Q: The target is a bacterial protein predicted to be a SnoaL-like aldol condensation-catalyzing enzyme.

Target sequence, possibly a single domain: MTVQKIDFNALKRPHWNQTQEQNANLVIDFVQGIMNDHDFEYITETFGKHNYVQHNRNMPDGIDGLVGYLKKFVKNFPEFNYDVKKIIVDGDMVSLHSHATLKHKHRGNQEKGFNIIDTWRVDNGKLVEHWDAVQAIDLPMRLYATFVGGRKMNKNGFF

Starting minibinder sequence: SRRKKILKLGIAVYFINYYQRVVDSDDYDEDEKELARSFIEVLQDFVDENLTPDLIEDVAAVLKEYEQLDSADEVYEQYVKQMQ

This is the structural model for those sequences.
Amino acid sequence: MTVQKIDFNALKRPHWNQTQEQNANLVIDFVQGIMNDHDFEYITETFGKHNYVQHNRNMPDGIDGLVGYLKKFVKNFPEFNYDVKKIIVDGDMVSLHSHATLKHKHRGNQEKGFNIIDTWRVDNGKLVEHWDAVQAIDLPMRLYATFVGGRKMNKNGFF
Amino acid sequence: SRRKKILKLGIAVYFINYYQRVVDSDDYDEDEKELARSFIEVLQDFVDENLTPDLIEDVAAVLKEYEQLDSADEVYEQYVKQMQ
């Protein structure tokens, strides 16, 4: 099935300075690679050589921790996809508002999947810290959250 | 807690049965059936890891409670209420 390509030019904002645009582009490159392309070798090679503080309870610190989690997830849901709707940049922080879906046929259907906010802190061109909030939209996603969450994999808290 | 574990096992079994009916029905396409099979696997792994003989009677009682409700959405809503 066709992997969705995030259209950064359609999402970028004209008021960003050069560093902010570079940071937003870095985050979009990361999300394209890991959430849509599932290119975990590329992600580990390109983003995995420095500290990455994780605030999502279900994932350990580090890019390797995130990759480990997502490898298991996409094994069950190989069509997993992010449709990025908005990019917000403030200082060194980049936030995405996205619709995530498990099946290609669900893309564009706001009644399916997840409503997600992700925020990264960028330091000298590197993704160094991540937060998220994940809202399960439909019953299967609420069930998924019920049965595959709850294990505390880091000590950083949600904030 | 023991109570919360029994509730979670009960709703897991309820939804295993629910998704098995999706798999077995001519009313659903193959994408829907494939997704249902994936959810059955997730739920079955949870049951296999957590159900012990001493819980069977209590889990069966919870399952019977959920089977009396009118829909899967109502079952999930009841479960959420019970977990508060």

A: All structures and outcomes here are computed rather than measured, with each effect judged from a predicted interface.

Q: Evaluate Ala12Tyr: is it predicted to give a better, worse or equivalent binder?

A: A far worse one. In the starting design, which is the parent here, Ala12 on helix 1 rests against target Phe147. With tyrosine, the binder cannot be placed reliably. The large ring may not fit where a methyl group does.

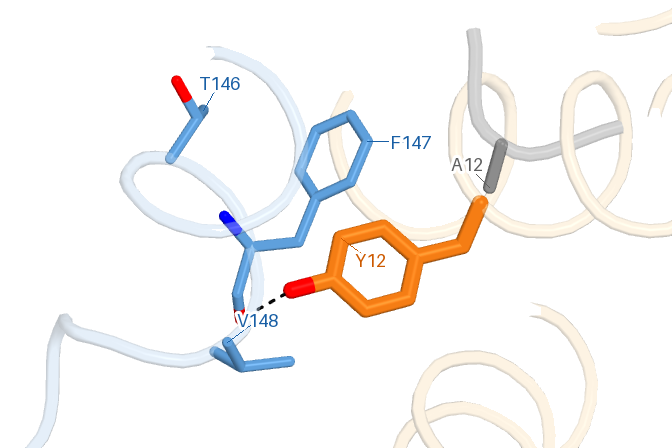
Binder replacement Ala12Tyr, with the old side chain gray, the new one orange, and target Thr146, Phe147 and Val148 blue. Here and below, any dashes link polar atoms that lie close in one sampled model; the text goes by what most predictions agree on, which may be fewer bonds.

Q: In which direction does Lys8Tyr push predicted binding?

A: Sharply downward. Binder Lys8, on helix 1, lies against target Thr146 and Phe147 and hydrogen-bonds to the Thr146 backbone. The variant yields no trustworthy complex, but a rigid ring probably cannot mimic lysine's flexible reach.

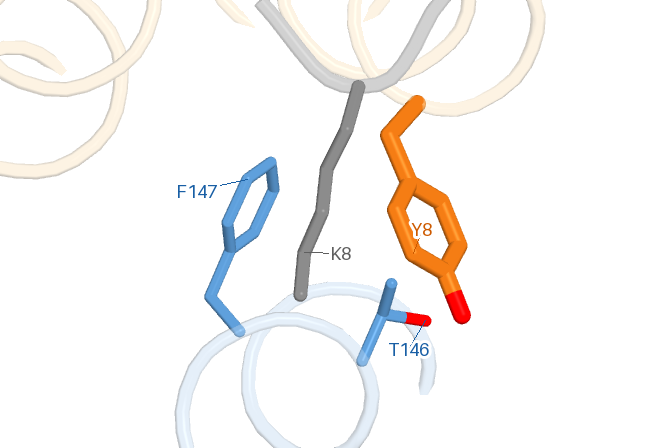
Binder replacement Lys8Tyr beside target Thr146 and Phe147.

Q: If the binder carries Leu35Gln, is its binding expected to get stronger?

A: No, it is expected to weaken. Leu35, on the binder's helix 2, touches target Phe77 and Leu102. The variant's placement is uncertain, though a polar amide is plausibly a poor partner for those hydrophobic side chains.

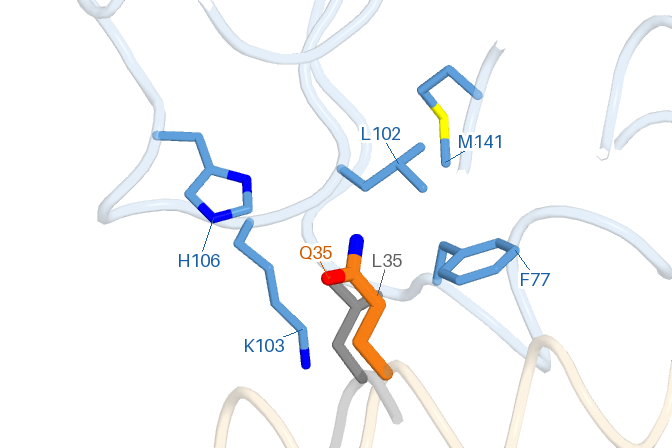
Binder replacement Leu35Gln with target Phe77, Leu102, Lys103, His106 and Met141.

Q: How does Ser38Gly compare with the parent?

A: It is predicted to outperform it, and becomes the new parent. Binder Ser38, on helix 2, presses on target Phe77, whereas glycine only grazes Phe77 and Asn76. Meanwhile, binder Phe39 gains contact with target Leu102, and binder Val42 with target Phe77. Removing the side chain may let the helix settle closer.

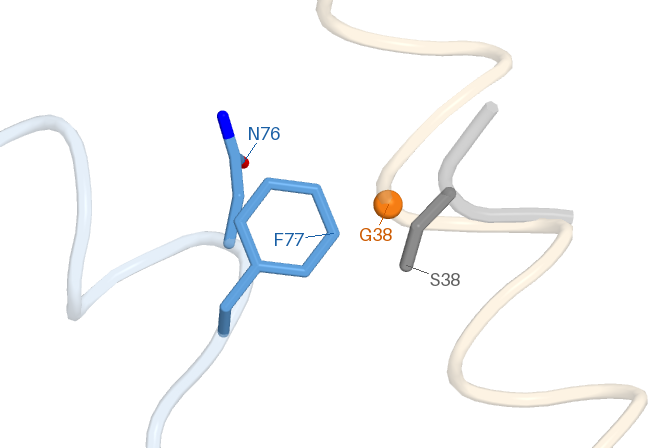
Binder replacement Ser38Gly beside target Asn76 and Phe77.

Q: Suppose someone swaps in Glu41Asn. Is that an upgrade for binding?

A: Yes, a predicted upgrade, and it carries forward. Binder Glu41, on helix 2, hardly meets target Asn76, while asparagine hydrogen-bonds to it. The shorter amide, able to both donate and accept hydrogen bonds, seems well matched to this partner.

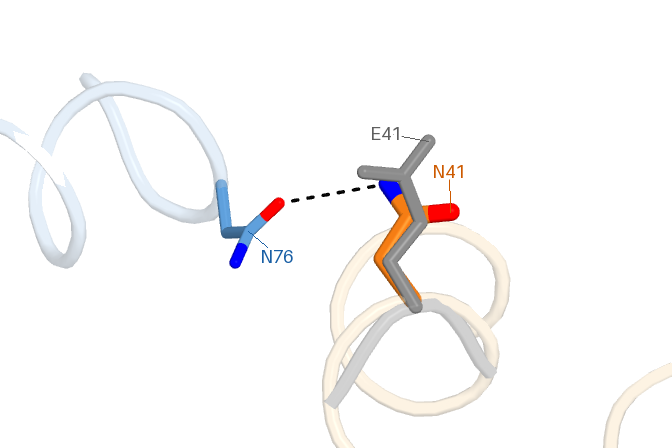
Binder replacement Glu41Asn beside target Asn76.

Q: Choose one label for Asn41Thr: beneficial, detrimental or neutral.

A: Detrimental, by prediction, so the parent keeps Asn41. Threonine touches target Asn76 without the hydrogen bond, and a salt bridge between binder Asp45 and target Lys72 also disappears. Being polar is apparently not enough here, as geometry seems to matter too.

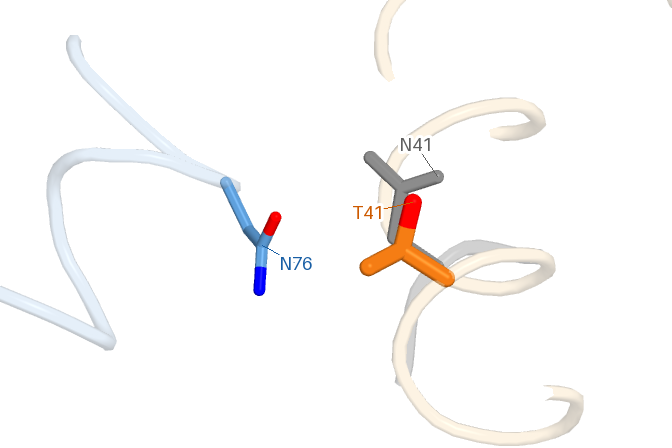
Binder replacement Asn41Thr next to target Asn76.

Q: Does Asp31Glu make a better, worse or equivalent binder?

A: A worse one, as modelled. Binder Asp31, on helix 2, contacts target Lys103 and Lys105 and forms a salt bridge with Lys103, although the like-charged target Glu79 is close. Glutamate still touches Lys103 but loses the bridge and the Lys105 contact. Its extra length probably misplaces the charge.

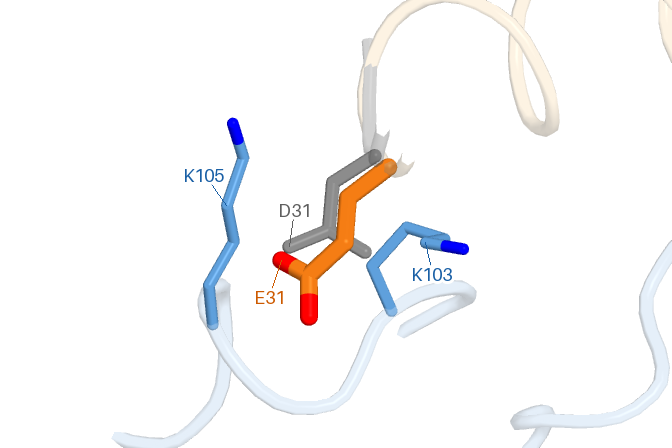
Binder replacement Asp31Glu with target Lys103 and Lys105.

Q: Which way does Phe39Met move computed binding?

A: Upward, and it joins the parent. Binder Phe39, on helix 2, contacts target Phe77, Leu102, Pro140 and Met141. Methionine keeps Phe77 and Pro140 and trades the others for Leu143, while binder Leu35 shifts from target Phe77 to Pro140. A flexible chain may fit this hydrophobic surface better, though the contacts alone do not explain the gain.

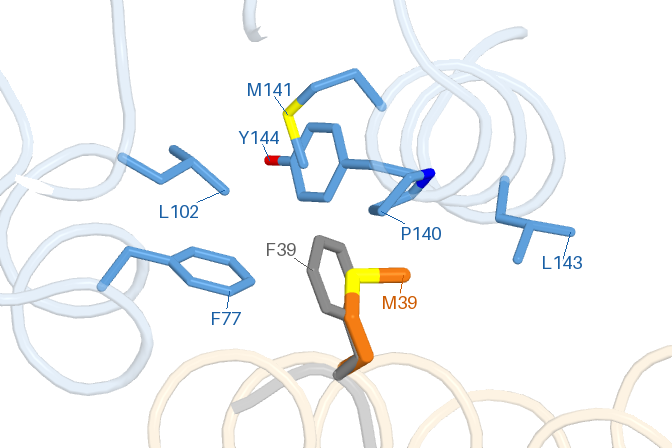
Binder replacement Phe39Met among target Phe77, Leu102, Pro140, Met141, Leu143 and Tyr144.

Q: With Ile11Leu, does the binder hold the target more strongly?

A: Yes, predicted binding strengthens, and the replacement is kept. In the parent, Ile11 on helix 1 only brushes target Phe147, while leucine sits against it. The two are equally large, so branching farther from the backbone probably helps leucine reach the ring.

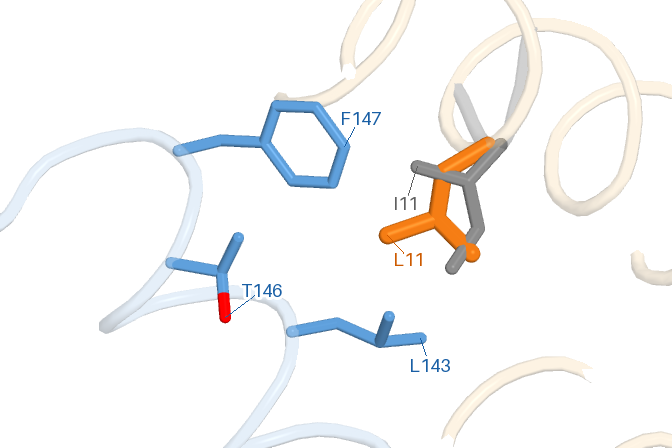
Binder replacement Ile11Leu with target Leu143, Thr146 and Phe147.

Q: Evaluate Gly38Ser against the current parent.

A: It is predicted to underperform, so glycine stays. The restored serine touches target Phe77 and hydrogen-bonds with target Asn76, yet binder Leu35 loses target Leu102. The added bonds apparently do not make up for disturbed packing nearby.

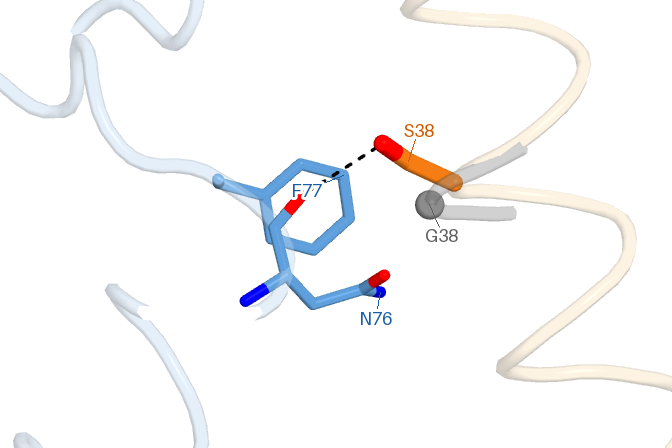
Binder replacement Gly38Ser next to target Asn76 and Phe77.

Q: Suppose Val42Ser goes in. Is that an upgrade?

A: No, a large predicted downgrade. Binder Val42, on helix 2, nestles against target Phe77 and Tyr144. Serine gives up both for a hydrogen bond to target Asn76, which is probably poor compensation for leaving aromatic surface uncovered.

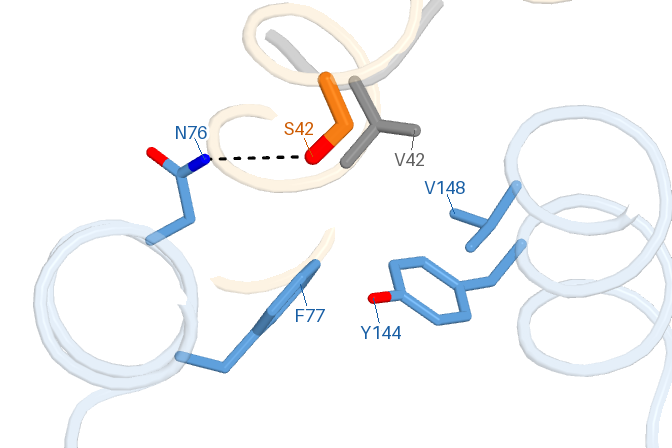
Binder replacement Val42Ser with target Asn76, Phe77, Tyr144 and Val148.

Q: Which label fits Asp31Leu: beneficial, detrimental or neutral?

A: Strongly detrimental in the prediction. Leucine removes the like-charge pairing with target Glu79, but it cannot form a salt bridge, scarcely reaches target Lys103 and loses Lys105. A hydrophobic side chain seems ill suited to this charged patch.

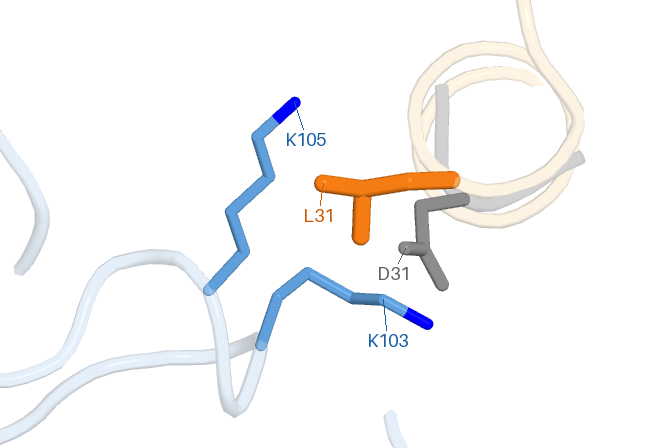
Binder replacement Asp31Leu beside target Lys103 and Lys105.

Q: Evaluate Gly38Thr: better, worse or equivalent?

A: Far worse, as computed. Threonine leans on target Asn76 and Phe77, but binder Leu35 loses target Leu102, and binder Met39 loses target Phe77. Binder Glu34 no longer sits near the like charge of target Glu79, yet that does not rescue it. As in the serine trial, a side chain here may prop the helix away, and a branched one more so.

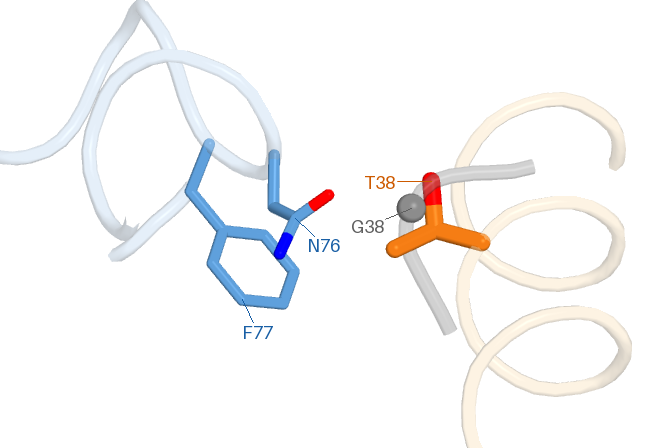
Binder replacement Gly38Thr with target Asn76 and Phe77.

Q: In which direction does Leu43Tyr push modelled binding?

A: Steeply downward. Binder Leu43, on helix 2, touches target Phe147, and tyrosine adds target Leu143. However, binder Tyr19 and Met39 both lose Leu143, and binder Tyr76 loses its hydrogen bond to target Thr146. The bulky ring seems to gain its contact by displacing others.

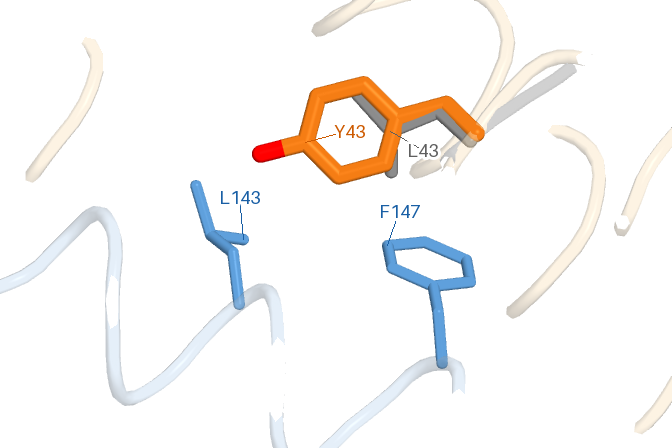
Binder replacement Leu43Tyr beside target Leu143 and Phe147.

Q: If the binder carries Asp31Pro, does binding get stronger?

A: No, it is predicted to weaken. Proline makes only glancing contact with target Lys103 and Lys105, and the salt bridge is gone. Glutamate and leucine lose that bridge too, which suggests it is much of aspartate's value.

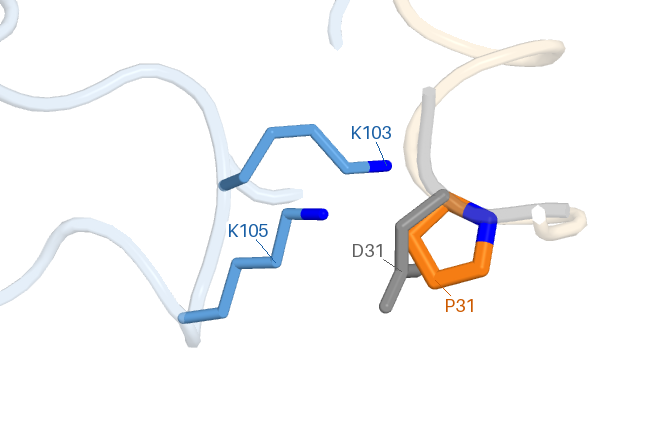
Binder replacement Asp31Pro next to target Lys103 and Lys105.

Q: Which design ranks highest overall?

A: The one carrying Ile11Leu/Ser38Gly/Phe39Met/Glu41Asn. It is predicted to bind far better than the starting design, and its interface is modelled with confidence.

Its sequence: SRRKKILKLGLAVYFINYYQRVVDSDDYDEDEKELARGMINVLQDFVDENLTPDLIEDVAAVLKEYEQLDSADEVYEQYVKQMQ

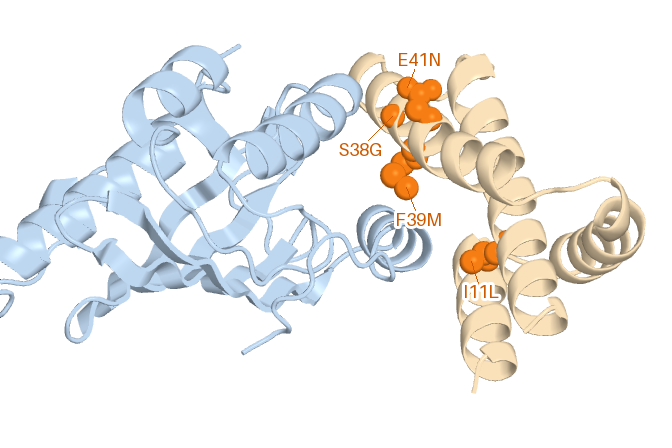
The whole final complex, with the target pale blue, the binder pale orange, and side chains that differ from the start as orange spheres.

Q: What does this target want from a binder?

A: The predictions favor closely fitted nonpolar packing. Binder Lys8, Leu11, Ala12, Leu43 and Phe46 gather around target Phe147, while binder Phe15 and Tyr19 cover target Leu143. From helix 4, binder Tyr76 and Tyr79 meet target Thr146. Along helix 2, leucine at 35, methionine at 39 and valine at 42 suit the surface that includes target Phe77, Leu102, Pro140 and Tyr144, and glycine at 38 appears to let them approach it.

The favored polar contacts seem to depend on precise reach: binder Asp31 to target Lys103, and binder Asn41 to target Asn76. Binder Asp29, Glu34 and Asp45 add modelled salt bridges to target Lys105, Lys103 and Lys72, respectively, though no trial tests them directly.

The predictions disfavor tyrosine at binder positions 8, 12 and 43, polar replacements such as glutamine at 35 or serine at 42, added bulk at 38, threonine at 41, and giving up aspartate at 31. They favor a new hydrogen bond where the surrounding hydrophobic packing stays intact.